# Refining an antibody against a bacterial DUF4160 protein

The target was a bacterial DUF4160 domain-containing protein, possibly a single domain of a longer chain. The site spanned strands, loops and part of a helix, with several basic side chains on its surface.

Target sequence: MRKKVRGYILQFTSADHGGRHIHVYRDNHELGVFDLEQGPIRGLDEVWSTELREVIEGFIKELNERGFFRT

Starting antibody Fv: VH: QVQLVQSGAEVKKPGESVKVSCKASGYTFTDDFIHWVRQAPGQGLEWMGWIDPEEGFTQYNEKFKGRVTITADKSTSTAYMELSSLRSEDTAVYYCARQEGDLYYWGQGTTVTVSS VL: DIQMTQSPSSLSASVGDRVTITCKASQNIYLSLAWYQQKPGKAPKLLISSANRLQSGVPSRFSGSGSGTDFTLTISSLQPEDFATYFCQQDASEEDTFGQGTKVEIK

In silico complex, binder last:
Amino acid sequence: MRKKVRGYILQFTSADHGGRHIHVYRDNHELGVFDLEQGPIRGLDEVWSTELREVIEGFIKELNERGFFRT
Amino acid sequence: QVQLVQSGAEVKKPGESVKVSCKASGYTFTDDFIHWVRQAPGQGLEWMGWIDPEEGFTQYNEKFKGRVTITADKSTSTAYMELSSLRSEDTAVYYCARQEGDLYYWGQGTTVTVSS
Amino acid sequence: DIQMTQSPSSLSASVGDRVTITCKASQNIYLSLAWYQQKPGKAPKLLISSANRLQSGVPSRFSGSGSGTDFTLTISSLQPEDFATYFCQQDASEEDTFGQGTKVEIK
């Protein structure tokens, strides 16, 4: 599932490289990854902000409403 | 009404390049993603890559990375896919598709034939 | 890379029959699966997203079920207009992949 929110590109991946991740892109590059268990990793922790947290939380809520977290 | 209108059929020789266009209407072109997917005769669908038209950010299927270039022109609301070093196995129908969240809207397809 | 395997590759059924098509992923993709219908010479049409979310304008005789690795598309009462090829798509990874398709022929 891919979506643009407030200039961020978000992609949920459930089967890539060691977990359930939200890949975050902006300004023509990947900012990093939000790991559903560990939080911001792979550079996302270095650019973590209130705006980015709100964006990620909203996207997680949408994924949950769509049933992505069941089973 | 969302529409994706693709350029016409093309006949190419091995080693040439092809550039297919995809003109979008009925939505704000820069809001959503454009995918390119191909279908060889009698076969399934093969994802090639996508672009964010707003900033030009792309991701490619590794199989095509180095031969495929996906671009977008915001002024004409048109996405492009260029495939270089064509081979006979590149003969396929090429589709563009708009992704809005988990929703997909497809163009009519463009037949590309690669023959000697 | 996530492989999607559909079964059967083709089937013949009568109008009114219940038709079941399966799709198996090579690894857990949770609900990150869509079902498409494609008629000859036409672009694919999205039927179901997120494994079980019926798209607007798609007849209620179509339904999707499953999660993880095993997914099913069901047509509860086959109609003449349902003659098509059906395929699944995963978007659980950065690279999308499609099933090879299931051709449904109506007797």

All structures were computed, and every change in binding reflects a prediction rather than a measurement. Each design was made from the template, meaning the best design so far. Residues are numbered sequentially along each chain, without an antibody numbering scheme.

## 1. Light-chain S93N

The light-chain S93N variant's predicted affinity was maintained. This CDR-L3 residue hydrogen-bonded to target Q11 through its backbone, which serine and asparagine could both do. The template was unchanged.

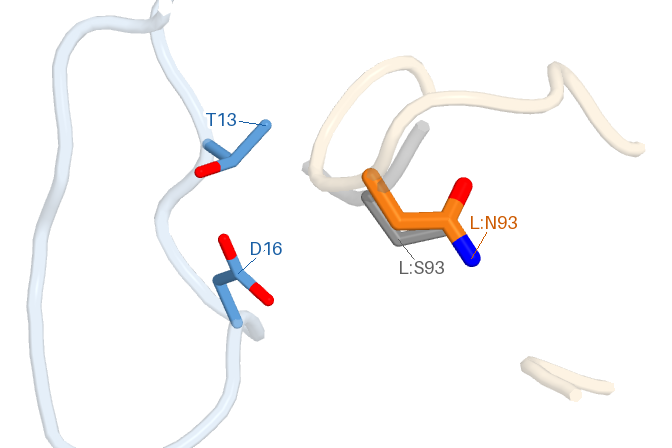
Light-chain S93N near target T13 and D16, with the old side chain gray, the new one orange and target residues blue. Only one of the repeated predictions is pictured each time, with dashes for its possible hydrogen bonds; only those that persist from model to model count as bonds in the text.

## 2. Light-chain S50R

Light-chain S50R left the modelled interaction about as strong as before and was not kept. The CDR-L2 serine had rested against target F68, whereas arginine lost that contact and brought its positive charge near target R66. Several contacts shifted elsewhere, perhaps compensating.

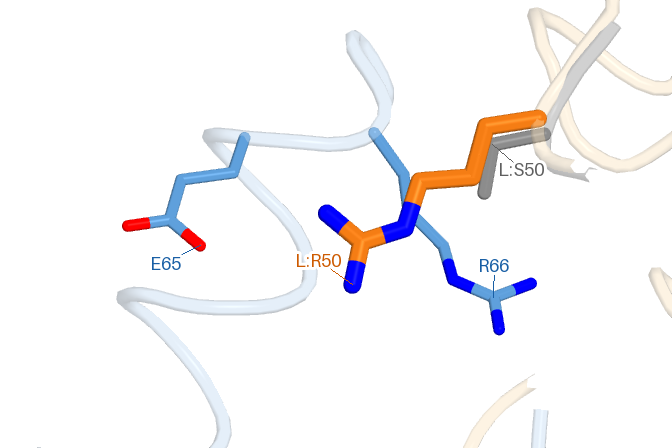
Light-chain S50R with target E65 and R66, the old binder superimposed on the new pose.

## 3. Heavy-chain D31S + light-chain N28H + R53Y

With heavy-chain D31S + light-chain N28H + R53Y, the predicted interaction kept the template's strength. The first two positions only grazed the target, before and after. In CDR-L2, tyrosine gave up arginine's hydrogen bond to the target E65 backbone and its packing against target R66, but also removed a like-charge pairing with R66. These effects may have cancelled, and none of the mutations was retained.

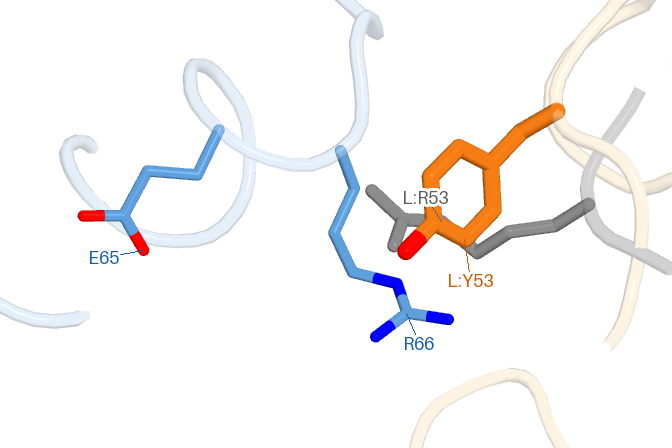
Light-chain R53Y with target E65 and R66.

## 4. Light-chain Y30P

Under light-chain Y30P, predicted affinity held steady, and the template stayed. The CDR-L1 tyrosine had lain against target S14 and R20. Proline touched target F68 instead, and neighbouring light-chain I29 lost its backbone hydrogen bond to target S14. The aromatic ring was apparently dispensable.

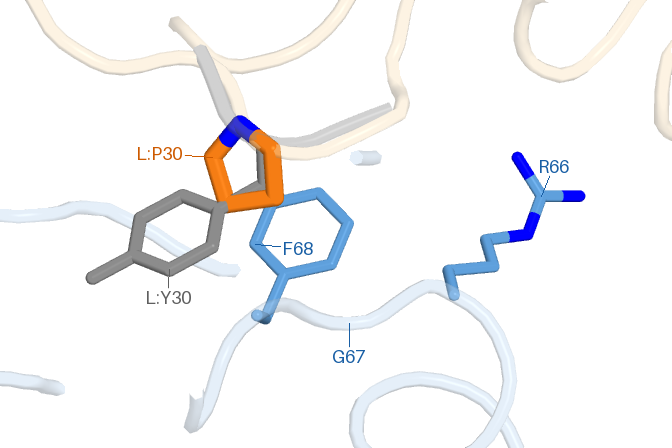
Light-chain Y30P with target R66, G67 and F68, the old binder superimposed on the new pose.

## 5. Light-chain Y30D

Light-chain Y30D improved predicted binding. In place of tyrosine's packing, aspartate formed a salt bridge with target R20, hydrogen-bonded to target S14 and touched target F68. Proline had also reached F68 without benefit, so the polar contacts were the likelier cause. This design became the template.

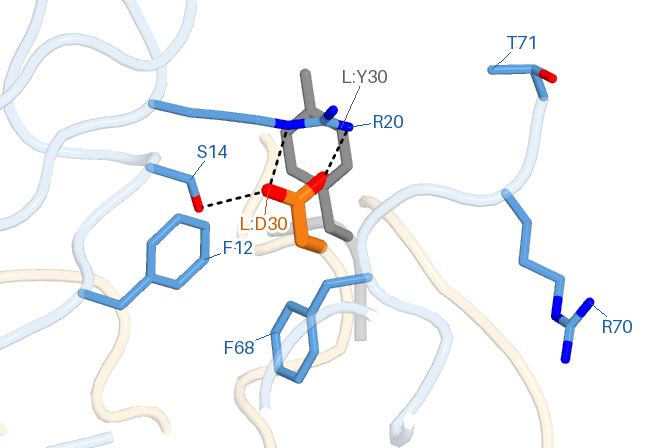
Light-chain Y30D with target F12, S14, R20 and F68.

## 6. Heavy-chain E54G + F57L + G101I

The heavy-chain E54G + F57L + G101I variant's predicted affinity increased. In CDR-H2, E54G removed a salt bridge to target K4, while leucine preserved phenylalanine's contacts with target Y25 and N28, though not I9. In CDR-H3, glycine's backbone hydrogen bond to target R2 gave way to isoleucine packing against target M1, E62 and R66. The light chain also gained contacts with target M1 and R66.

The added packing plausibly helped, although no mutation was tested alone. All three were carried forward.

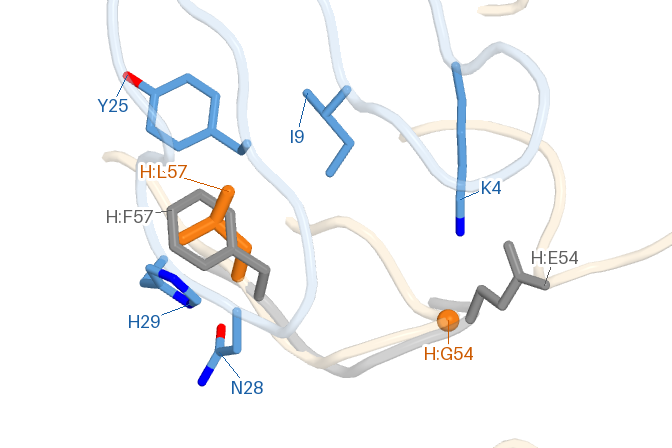
Heavy-chain F57L + E54G with target K4, I9, Y25 and N28.

## 7. Light-chain D30T + S32D + N52D

Light-chain D30T + S32D + N52D greatly weakened the modelled interaction and was discarded. Both new aspartates made contacts from previously marginal positions: D32 in CDR-L1 hydrogen-bonded to the target M1 backbone, and D52 in CDR-L2 paired with target R70. Threonine, however, lost the salt bridge to target R20 and the hydrogen bond to target S14. That loss was a likely contributor, though the other mutations could have shared the blame.

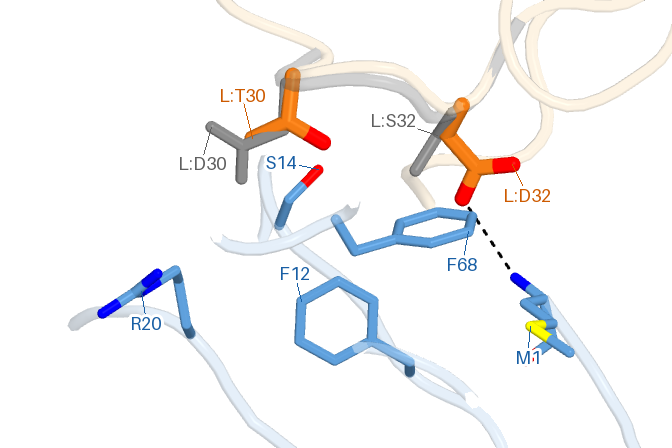
Light-chain D30T + S32D with target M1, F12, S14, R20 and F68.

## 8. Light-chain N28W

The interaction computed for light-chain N28W kept the strength of the template. Asparagine at this CDR-L1 position had only brushed target S14 and A15, and tryptophan added just a glancing contact with target R20. The large ring seemed to find little to bury itself against and was not kept.

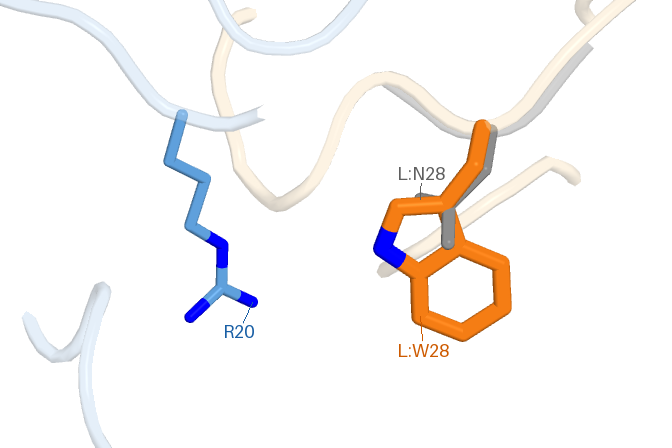
Light-chain N28W with target R20.

## 9. Heavy-chain W50E + D52I + light-chain Q27W

Under heavy-chain W50E + D52I + light-chain Q27W, predicted affinity went down sharply. In CDR-H2, glutamate replaced tryptophan's packing against target R2 with a salt bridge, while isoleucine stayed against target I9 but lost aspartate's packing and salt bridge with target K4. Light-chain position 27 went from skimming target A15 to making no stable contact. Losing either the aromatic face or the K4 pairing could have been costly. The template stood.

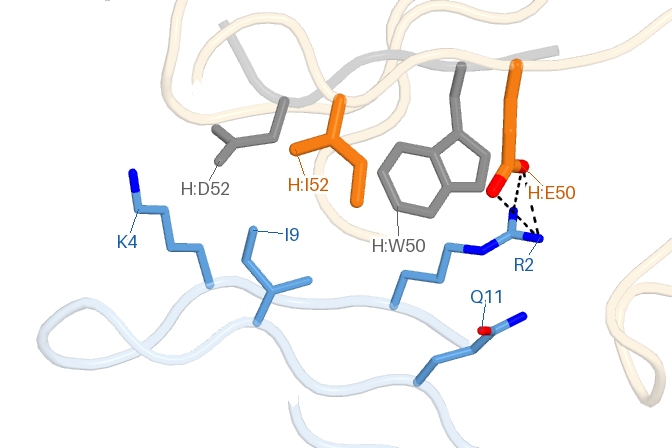
Heavy-chain D52I + W50E with target R2, K4, I9 and Q11.

## 10. Light-chain A92G

Light-chain A92G improved predicted binding and entered the template. Alanine in CDR-L3 had made backbone hydrogen bonds to target S14 and A15, and glycine kept only the first. Light-chain D30 gained packing against target R20, while light-chain S49 lost a hydrogen bond to target R66. These contacts did not clearly explain the gain.

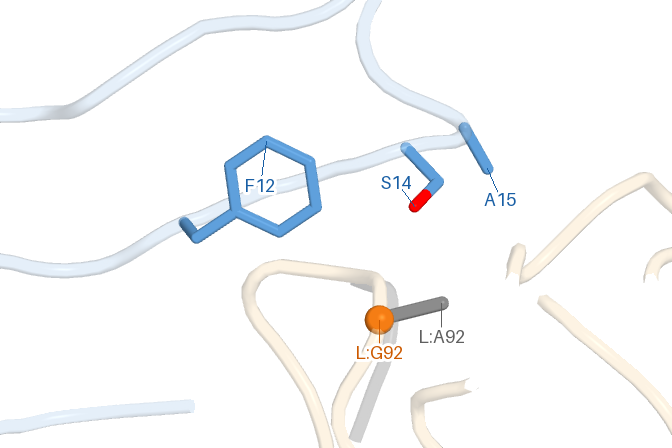
Light-chain A92G with target F12, S14 and A15.

## 11. Heavy-chain E55Y

The heavy-chain E55Y variant's predicted affinity decreased. The CDR-H2 glutamate had sat near the like charge of target D27, and tyrosine removed that pairing while packing against target K4, G7 and D27. The exchange looked favourable, so the contacts did not account for the loss. Glutamate stayed in the template.

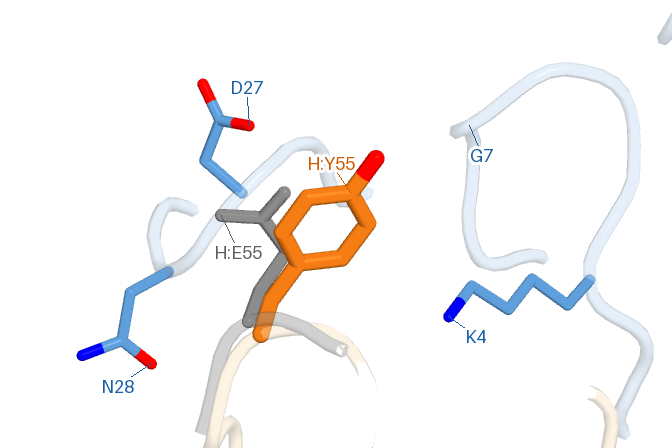
Heavy-chain E55Y with target K4, G7, D27 and N28.

## 12. Heavy-chain T30K + light-chain G92N

Heavy-chain T30K + light-chain G92N strengthened the modelled interaction. The CDR-H1 lysine simply kept threonine's backbone hydrogen bond to target K4. In CDR-L3, glycine had offered only a backbone bond to target S14, whereas asparagine bonded to both its backbone and side chain and packed against target T13. Nearby, light-chain D91 gained a bond to target Q11.

A small amide seemed well suited to this polar stretch, but its effect was not separated from the lysine's. Both mutations were carried forward.

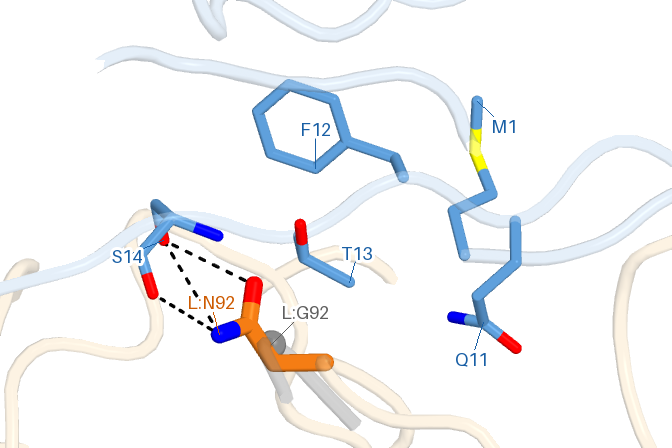
Light-chain G92N with target M1, Q11, F12, T13 and S14.

## 13. Heavy-chain D31G + D52N + light-chain S32T

With heavy-chain D31G + D52N + light-chain S32T, the predicted interaction lost much of its strength against the template. Heavy-chain position 31 remained peripheral, and the light-chain threonine gained packing against target F12 and F68. D52N preserved size but removed charge, losing the packing and salt bridge with target K4. Heavy-chain E55 paired with K4 instead, without rescuing the design. Together with design 9, this suggested that heavy-chain D52 mattered, and the template was retained.

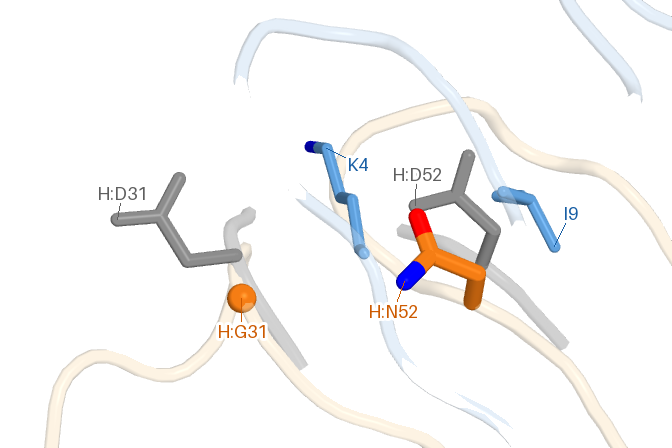
Heavy-chain D52N + D31G with target K4 and I9.

## 14. Heavy-chain Q99D + light-chain D30T + N92Q

Under heavy-chain Q99D + light-chain D30T + N92Q, predicted affinity fell steeply. The CDR-H3 glutamine had hydrogen-bonded to and packed against target R2, which the shorter aspartate scarcely reached. D30T again removed the salt bridge to target R20, and N92Q exchanged the contacts with target T13 and S14 for a backbone bond to target Q11. Any of the three could have contributed, and none was kept.

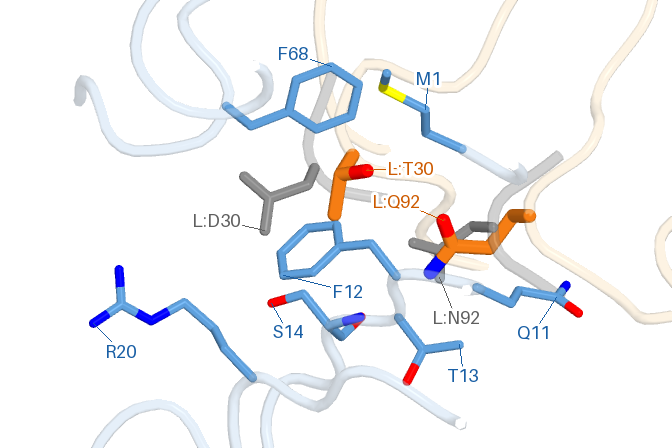
Light-chain N92Q + D30T with target Q11, T13, S14, R20 and F68.

## 15. Heavy-chain Q99R

Heavy-chain Q99R reduced predicted binding and was dropped. Glutamine's hydrogen bond and packing with target R2 gave way to two arginines side by side, so repulsion and the lost contacts were the probable causes. Heavy-chain I101 also exchanged its packing against target E62 for target K3.

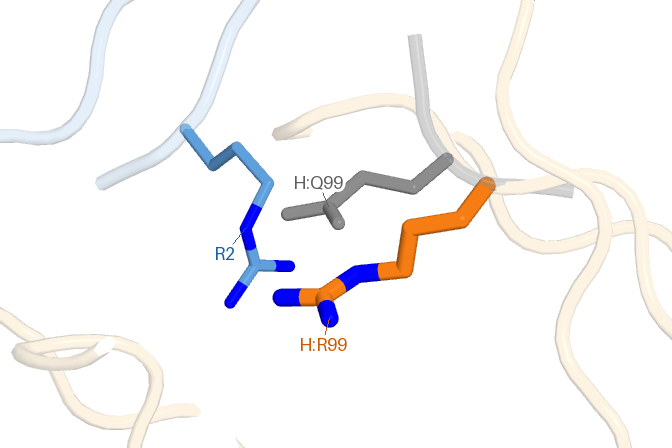
Heavy-chain Q99R with target R2.

## 16. Heavy-chain Q99E + I101W + light-chain N28Y

The predicted affinity of the heavy-chain Q99E + I101W + light-chain N28Y variant decreased. Glutamate formed a salt bridge with target R2, and tryptophan extended isoleucine's footprint to target K3, F59 and L63. Tyrosine traded a backbone bond to target D16 for packing along target S14 to D16. Elsewhere, however, light-chain D30 lost its salt bridge to target R20 and its packing against target F12. The larger side chains may have disturbed more valuable contacts than they made, and the template was unchanged.

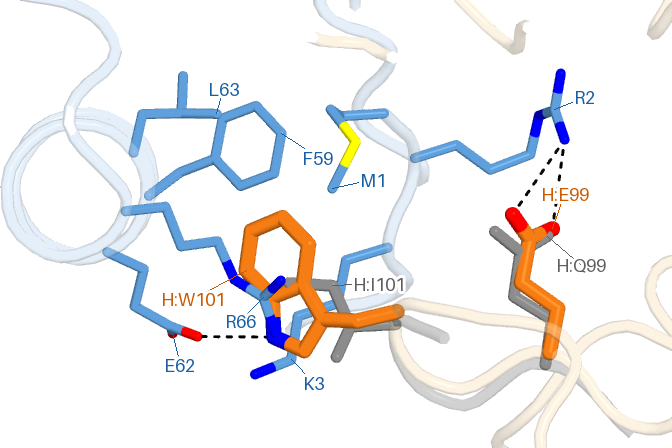
Heavy-chain I101W + Q99E with target M1, R2, K3, F59, E62, L63 and R66.

## The resulting antibody

Design 12 was the best overall, with a confidently modelled interface and predicted binding far better than at the start. It differed from the starting Fv by heavy-chain T30K + E54G + F57L + G101I and light-chain Y30D + A92N.

Final sequence: VH: QVQLVQSGAEVKKPGESVKVSCKASGYTFKDDFIHWVRQAPGQGLEWMGWIDPGEGLTQYNEKFKGRVTITADKSTSTAYMELSSLRSEDTAVYYCARQEIDLYYWGQGTTVTVSS VL: DIQMTQSPSSLSASVGDRVTITCKASQNIDLSLAWYQQKPGKAPKLLISSANRLQSGVPSRFSGSGSGTDFTLTISSLQPEDFATYFCQQDNSEEDTFGQGTKVEIK

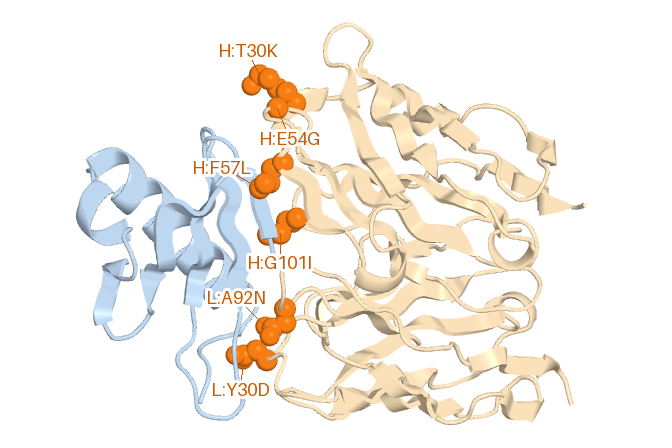
The final complex, with the target pale blue, the binder pale orange and side chains that differ from the start as orange spheres.

## What this target wants from a binder

The predictions favoured acidic side chains placed directly against the target's basic ones. The clearest case was light-chain D30 opposite target R20. Heavy-chain D52 opposite target K4 also appeared important, though it was only replaced in combinations. Light-chain D96 and heavy-chain D102 paired with target R2 and R66 respectively, but were never varied.

Around these charges, the favoured design had aromatic heavy-chain F33 and W50 against target R2, hydrophobic heavy-chain L57 against target I9 and Y25, and medium-sized heavy-chain I101 against target M1, E62 and R66. Neutral amides supplied hydrogen bonds, from heavy-chain Q99 to target R2 and from light-chain N92 to target S14.

The predictions argued against arginine at heavy-chain 99, tyrosine at heavy-chain 55, and combinations that removed light-chain D30 or heavy-chain D52. Bulk at peripheral light-chain 28 brought no predicted benefit, and new contacts elsewhere did not rescue any design that lost either aspartate's salt bridge.